# Mutating a minibinder against TsaE

Our target is the tRNA threonylcarbamoyladenosine biosynthesis protein TsaE, from Sphingomonadales.

Target sequence: MILKTEEDMRAFGRELAGTLHAGDWVSIDGPLGAGKTVLCAGILQGLGFRGEVASPSYAIVHQYEPPEVSIAVAHADLYRLDGVADLEELGLADERSDRITLVEWAGRAGPEYTVPTLSIDIQPQPDGSRTVQMKTEENDATD

Starting minibinder: GPLRRAYILEQYRLYRALKKRMYAAGVPVEGFHEYDRQYVEVGKVIAERELDPARVERALAELRALAERHIAAQ

Co-folded model of the target and the binder:
Amino acid sequence: MILKTEEDMRAFGRELAGTLHAGDWVSIDGPLGAGKTVLCAGILQGLGFRGEVASPSYAIVHQYEPPEVSIAVAHADLYRLDGVADLEELGLADERSDRITLVEWAGRAGPEYTVPTLSIDIQPQPDGSRTVQMKTEENDATD
Amino acid sequence: GPLRRAYILEQYRLYRALKKRMYAAGVPVEGFHEYDRQYVEVGKVIAERELDPARVERALAELRALAERHIAAQ
Repeated sequence: MILKTEEDMRAFGRELAGTLHAGDWVSIDGPLGAGKTVLCAGILQGLGFRGEVASPSYAIVHQYEPPEVSIAVAHADLYRLDGVADLEELGLADERSDRITLVEWAGRAGPEYTVPTLSIDIQPQPDGSRTVQMKTEENDATD
Repeated sequence: GPLRRAYILEQYRLYRALKKRMYAAGVPVEGFHEYDRQYVEVGKVIAERELDPARVERALAELRALAERHIAAQ
């Protein structure tokens, strides 16, 4: 799909939130400034969050719990991590069943860490719009 | 390096543990927003080109103190 504005990206996130459930792992990739955090802010808004969503690039992971959201959320940004070993120490996958996990720069984890239930790729276009490609991934029953 | 990685993990574990305590204590949403802002500042100190362990330790102590003040106010 093609999204023309930042508000379109945020609105898409609000709509997407209605399809998400505890256990969902949403991998969000694209270059710096593509709108990954704007999409995540839209998702959090769709789950009832009314505060300001800061990029987690420095803090790595932000946690959101009811009642500030309707479903618990971990919002992670892997840009500053050096690899999958750092993720294993954070324990994100161990706790994925109880919350929605939103992961920016998910390619840093590599394919062996965990299988996302939804993968999103955001690419900026020369005209300032964004292309958004989505792939639903089946997670193995072992999680 | 290894020290910066250790601080990244420590700040996250501390943040999560204290945020759960803040929820259990009934801390209002505004308190969570303030706490999350301070957590981001800790992350910035850890991310500085020249890692300063004394500054990181002070920032972690301030984060803990902020959470504990919100909990105590309930």

Every structure and binding outcome here is a computed prediction, and none has been measured.

## Y23G

We begin with Y23G, and the mutant is predicted to bind more weakly than the starting design. On the binder's first helix, Y23 lies against the target's loop residues E65 and E68, hydrogen-bonding to the E65 backbone and to E68. Glycine has no side chain for that job and tends to destabilize helices. The mutant cannot be reliably placed on the target, so we keep the tyrosine.

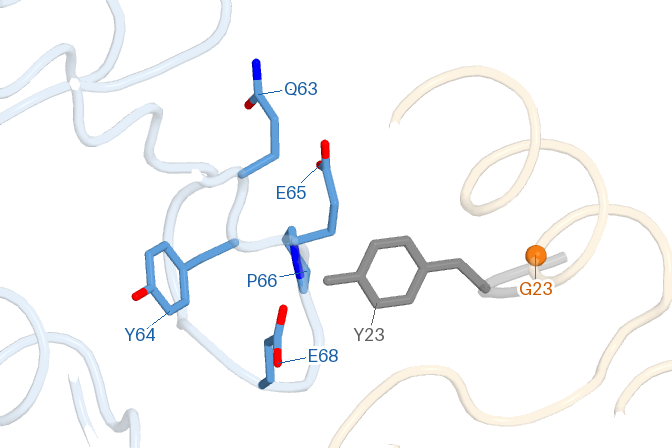
Y23G near the target's E65 and E68, with the old side chain in gray, the new residue in orange and target residues in blue. Throughout, dashed lines are the polar contacts of just the one model drawn; only those that persist from model to model count as bonds in the text.

## Y39F

Weaker binding is predicted for Y39F, on the second helix. The tyrosine rests against the target's A59 and hydrogen-bonds to the backbone of A59 and V61. Phenylalanine keeps the ring without the hydroxyl, which suggests that the hydroxyl matters, although the mutant's placement is too uncertain to show its contacts. Y39 stays.

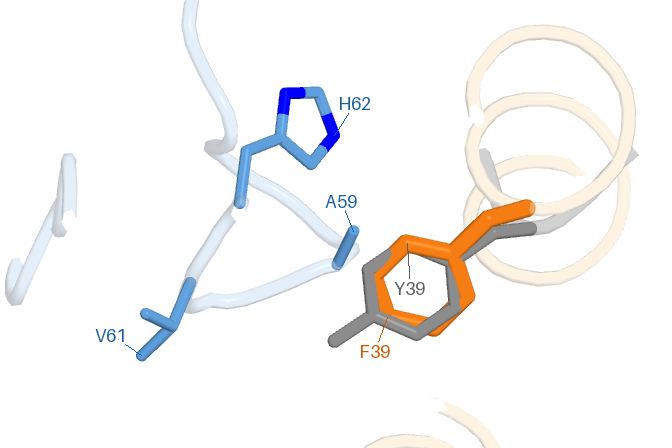
Y39F beside the target's A59, V61 and H62.

## K19Y

With K19Y, on the first helix, the binder is predicted to bind more weakly. K19 reaches along the target's Q63, hydrogen-bonds to its backbone and forms a salt bridge with E68. A neutral tyrosine cannot supply that charge pairing. This is a plausible cause, but we have no trustworthy model of the mutant complex. We keep K19.

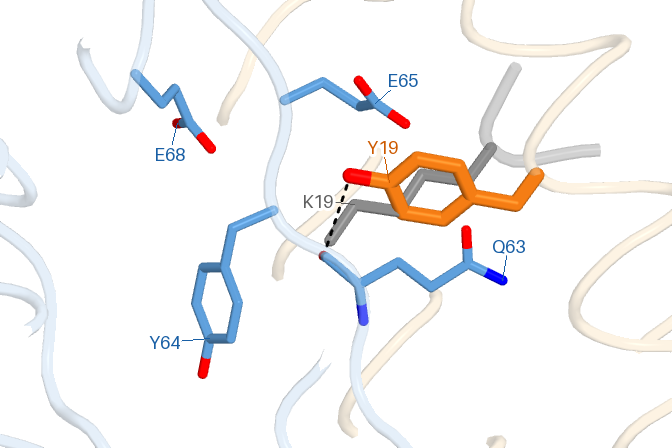
K19Y with the target's Q63, E65 and E68.

## Y23E

Y23E gives a mutant predicted to bind more weakly. It removes the ring that lies against the target's E65 and E68 and brings a negative charge toward those acidic residues. Repulsion may contribute, but losing the tyrosine is what this mutant shares with Y23G. Its position on the target is also uncertain, and we set it aside.

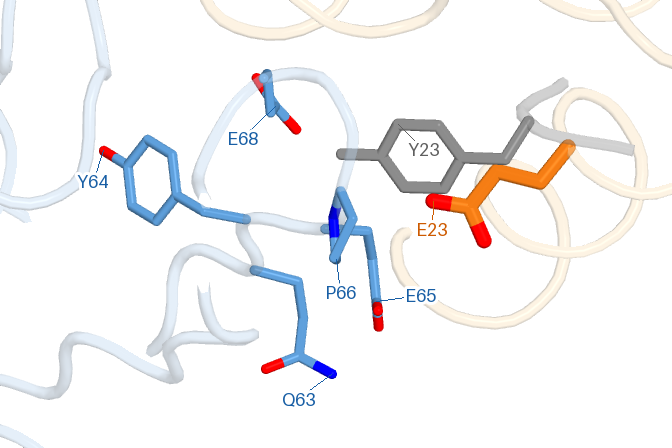
Y23E, overlaid on the earlier design's pose, near the target's E65 and E68.

## F32L

Now take F32L, on the second helix, which is predicted to bind much more tightly. Both phenylalanine and leucine only graze the target's E68, so the local contacts do not explain the gain. Elsewhere, the binder's Y12 acquires a hydrogen bond to Q63 and its K20 a salt bridge with E65, while its K19 no longer lies snugly along Q63. Perhaps the smaller side chain lets the helices settle differently. This becomes the best design so far.

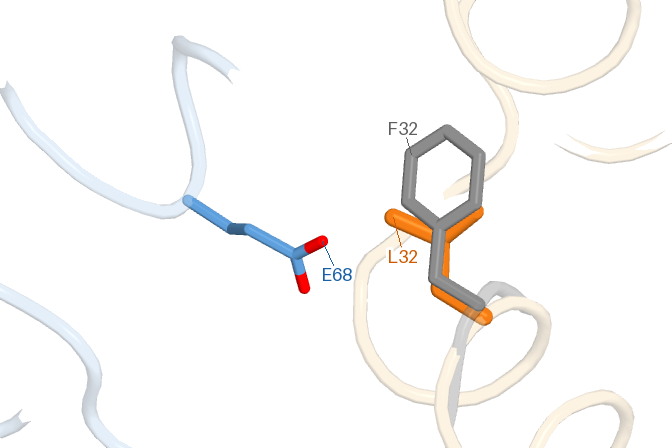
F32L next to the target's E68.

## Y39M

On that new background, Y39M is predicted to bind more weakly. Methionine still touches the target's A59, but gives up the tyrosine's contact with H62 and its hydrogen bonds to the A59 and V61 backbone. The binder's K20 also loses its salt bridge with E65. A flexible, nonpolar chain seems a poor partner for exposed backbone, and we retain Y39.

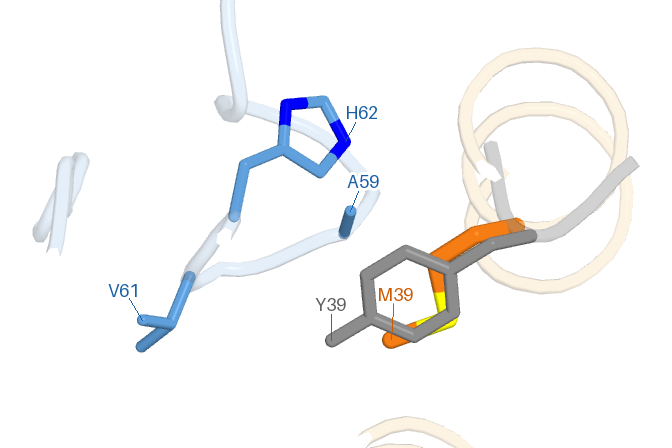
Y39M with the target's A59, V61 and H62.

## R16N

R16N leaves predicted binding about the same. From the first helix, arginine forms a salt bridge with the target's E95, whereas the shorter asparagine merely brushes Q63. That bridge apparently adds little overall, as is common for charge pairs that compete with water. The best design so far is unchanged.

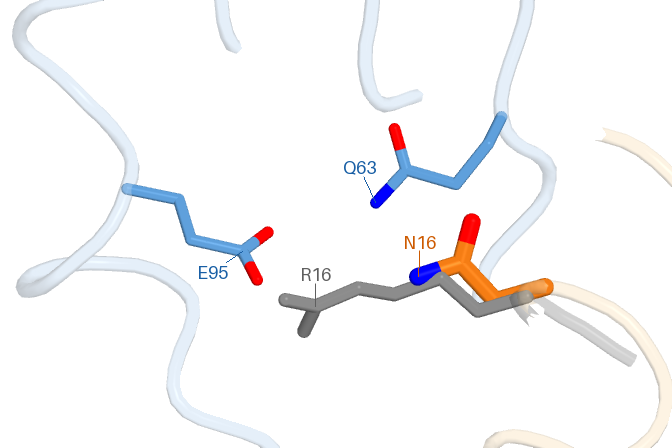
R16N near the target's Q63 and E95.

## Y39F again

We return to Y39F, now with L32 present, and the mutant is predicted to bind much more weakly. The ring still meets the target's A59 and H62, but the hydrogen bonds to the A59 and V61 backbone disappear, as does the bridge from the binder's K20 to E65. Since the mutation removes only a hydroxyl, that group looks essential to what this position contributes. Y39 remains.

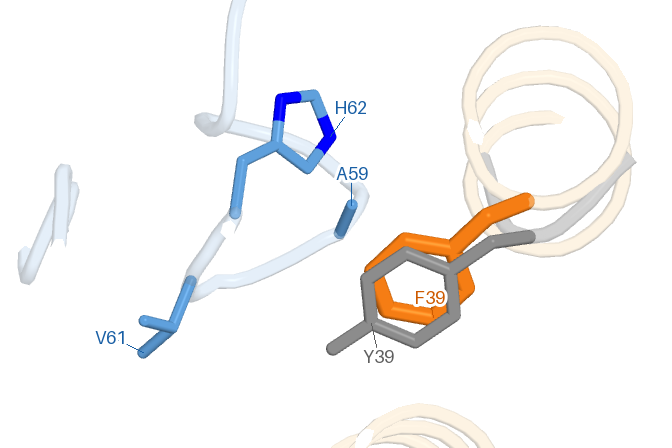
Y39F, in the design carrying L32, beside the target's A59, V61 and H62.

## L9F

Tighter binding is predicted for L9F. Leucine, on the first helix, contacts the target's helical residues E89 and L90. Phenylalanine keeps those partners and extends to D86. The broader ring probably covers more nonpolar surface, including the carbon portions of the acidic side chains. We carry it forward, so the best design so far is L9F/F32L.

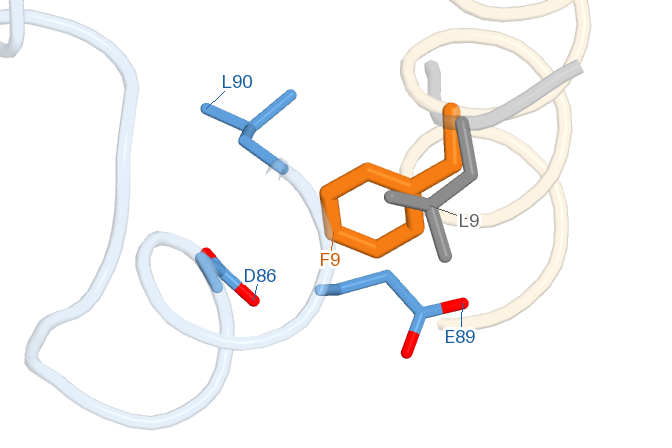
L9F against the target's D86, E89 and L90.

## Y12L

The Y12L mutant is predicted to bind far more weakly. Y12, on the first helix, spans the target's strand residues V61 and Q63 and its helical L90, with a hydrogen bond to Q63. Of these partners, leucine retains only V61. The binder's Q11 and L32 also lose contacts, and new ones from its R5 and H33 evidently do not compensate. The site seems to need tyrosine's reach and polar tip, so Y12 stays.

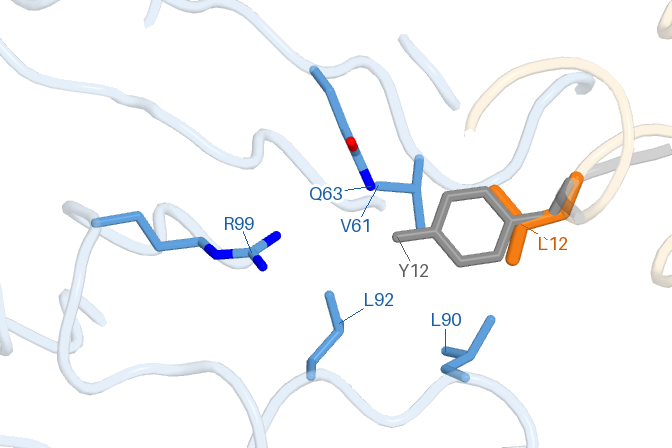
Y12L among the target's V61, Q63 and L90.

## I8F

For I8F, also on the first helix, the prediction is weaker binding. Isoleucine only skims the target's loop residue I60, and phenylalanine makes fuller contact with it. Meanwhile, the binder's R16 loses contact with Q63. The ring may nudge the helix out of place, though the contacts leave the cause unclear. We keep I8.

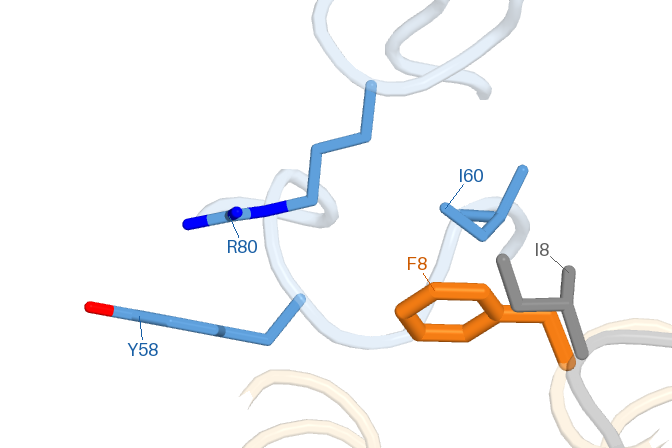
I8F near the target's Y58, I60 and R80.

## K20R

Predicted binding hardly changes with K20R. Lysine, on the first helix, pairs with the target's E65, while arginine finds no lasting partner despite having the same charge. The binder's I8 gains contact with I60 and its V29 with P67. Either these offset the loss or the salt bridge is worth little. We stay with K20.

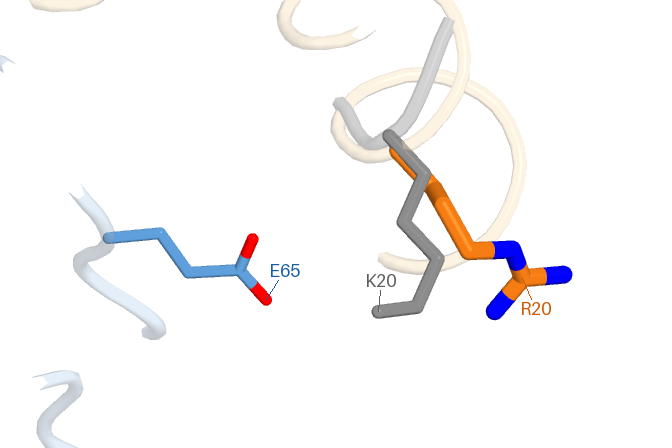
K20R beside the target's E65.

## Y12S

Y12S is predicted to bind more weakly. Serine has a hydroxyl, but on so short a side chain it makes no hydrogen bond to the target's Q63 and scarcely reaches V61 or L90. Other contacts rearrange: the binder's R16 leaves Q63 and E95 for the L90 backbone, and its K20 pairs with E95. A hydroxyl apparently needs the ring to position it, and we retain the tyrosine.

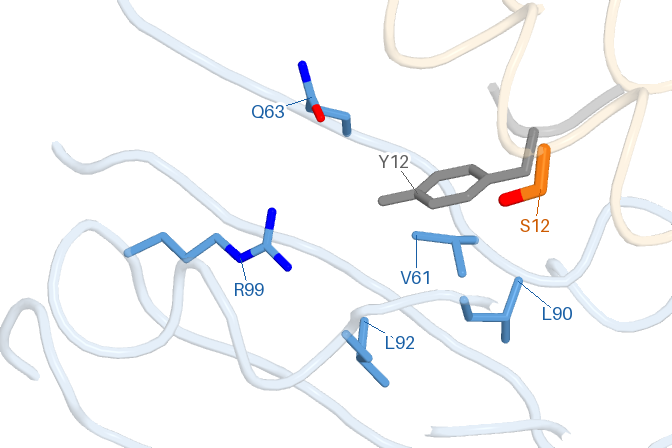
Y12S with the target's V61, Q63 and L90.

## R16W

With R16W, the mutant is predicted to bind more tightly. Arginine contacts the target's Q63 and pairs with E95, but also sits near the positively charged R99. Tryptophan lies across Q63 and E65 and hydrogen-bonds to E95. The binder's I8 gains contact with I60, though its Q11 and Y39 lose hydrogen bonds to the A59 backbone and its Y12 lies less closely against Q63.

Asparagine also removed the charge and brought no gain, so the broad ring and its hydrogen bond are the likelier explanation. The best design so far is now L9F/R16W/F32L.

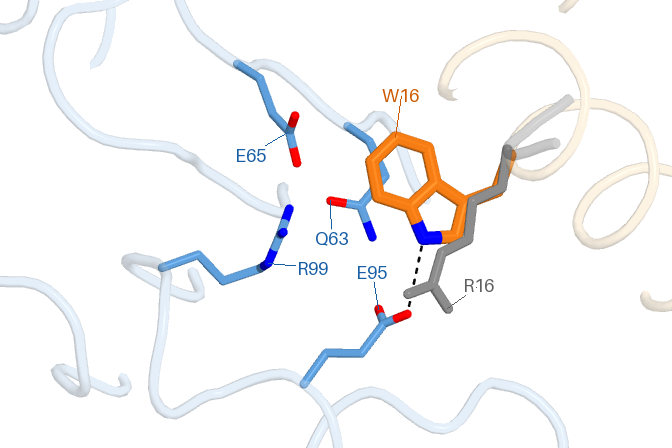
R16W among the target's Q63, E65, E95 and R99.

## R5K

R5K is predicted to bind about as tightly as the best design so far. Near the start of the first helix, arginine forms a salt bridge with the target's D86. Lysine keeps it, rests against D86 and also pairs with D82. Either positive side chain seems to suit this acidic patch, and R5 stays.

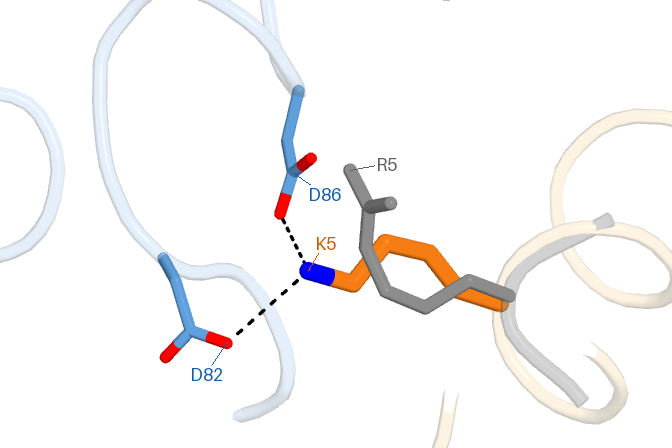
R5K near the target's D82 and D86.

## F9L

F9L restores the original leucine, with little change in predicted binding. Contact with the target's D86 goes, while E89 and L90 remain covered. Notice that phenylalanine helped before W16 arrived, so its advantage may depend on the rest of the interface. We keep F9.

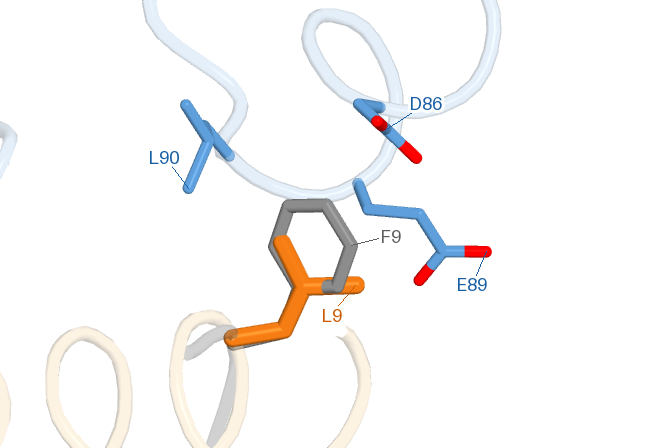
F9L with the target's D86, E89 and L90.

## Y12I

The prediction for Y12I is weaker binding. Isoleucine preserves contact with the target's V61 and L90 and adds I60, but cannot hydrogen-bond to Q63. The binder's I8 loses I60, while its Q11 and Y39 regain the A59 backbone and its R5 pairs with E89. Those gains apparently cannot replace the tyrosine, which we keep.

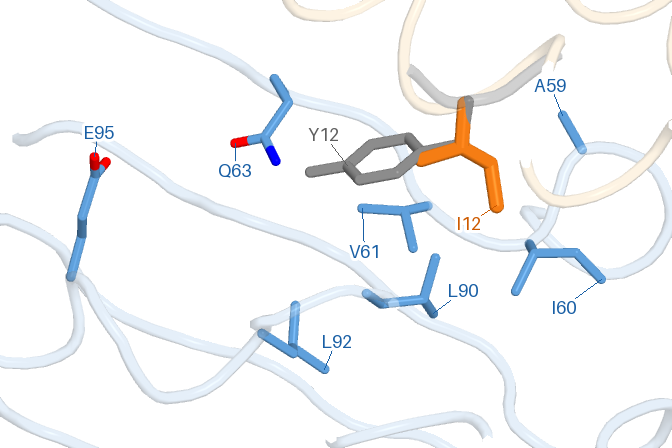
Y12I among the target's I60, V61, Q63 and L90.

## Y23N

Y23N yields a mutant predicted to bind more weakly. Asparagine still touches the target's E65, but loses contact with E68 and the hydrogen bonds to both residues. Together with glycine and glutamate, it suggests that this loop wants the tyrosine's length and flat surface, and that polarity alone is insufficient. Y23 is retained.

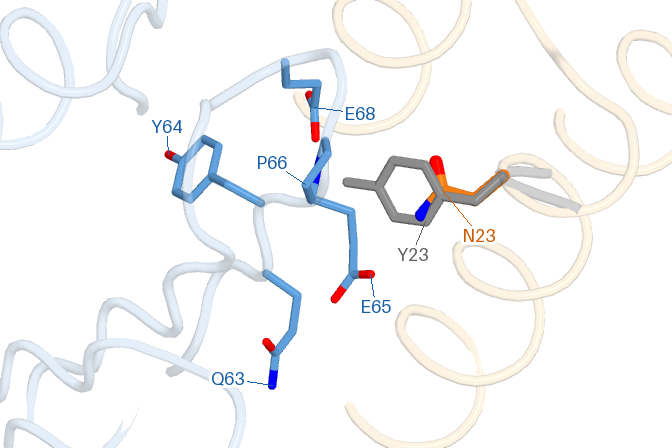
Y23N beside the target's E65 and E68.

## Y12L again

With W16 present, Y12L is again predicted to bind much more weakly. Leucine now reaches both V61 and L90 on the target, yet the hydrogen bond to Q63 is missing. The binder's I8 loses I60, while its R5, Q11 and H33 gain contacts. Every replacement at position 12 loses the ring and the bond to Q63, which probably explains the direction, but the contacts do not tell us why leucine fares worst. Y12 stays.

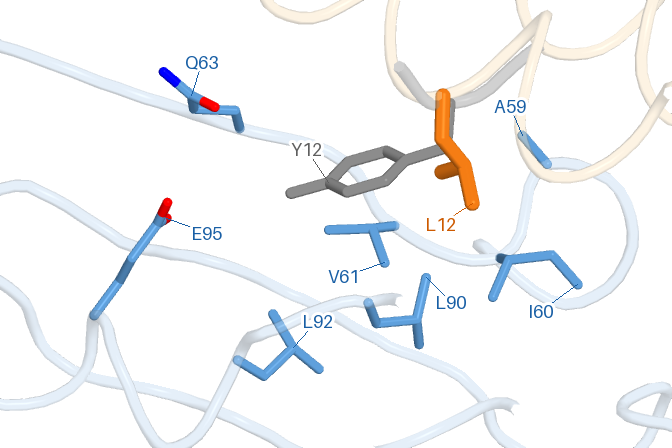
Y12L, in the design carrying W16, with the target's V61, Q63 and L90.

## The design with L9F/R16W/F32L

The best design overall carries L9F/R16W/F32L. It is predicted to bind much more tightly than the starting design, with a confidently modelled interface.

Final sequence: GPLRRAYIFEQYRLYWALKKRMYAAGVPVEGLHEYDRQYVEVGKVIAERELDPARVERALAELRALAERHIAAQ

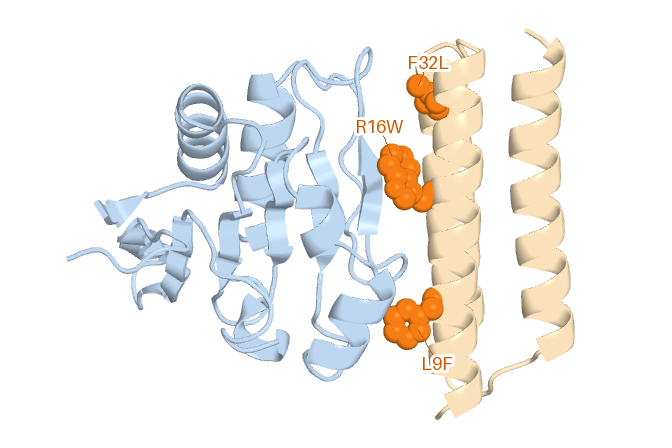
The whole final complex, with the target in pale blue, the binder in pale orange and the side chains that differ from the start as orange spheres.

So what does TsaE want from a binder? Above all, the predictions favor tyrosines that combine surface contact with a well-placed hydrogen bond. The binder's Y12 covers the target's V61 and L90 and bonds to Q63, its Y23 holds the loop at E65 and E68, and its Y39 bonds to the V61 backbone.

Around these, the predictions favor tryptophan at binder position 16, across the target's Q63 and E65 and within reach of E95, and leucine over phenylalanine at position 32. Position 9 suits a hydrophobic side chain against the target's L90, with phenylalanine and leucine comparable once W16 is present. Lysine at 19, facing the target's E68, is preferred to tyrosine, while positions 5 and 20 accept either lysine or arginine.

The predictions argue against shrinking the tyrosines at 12, 23 and 39, removing the hydroxyl at 39, placing an acid at 23, or enlarging position 8 to phenylalanine.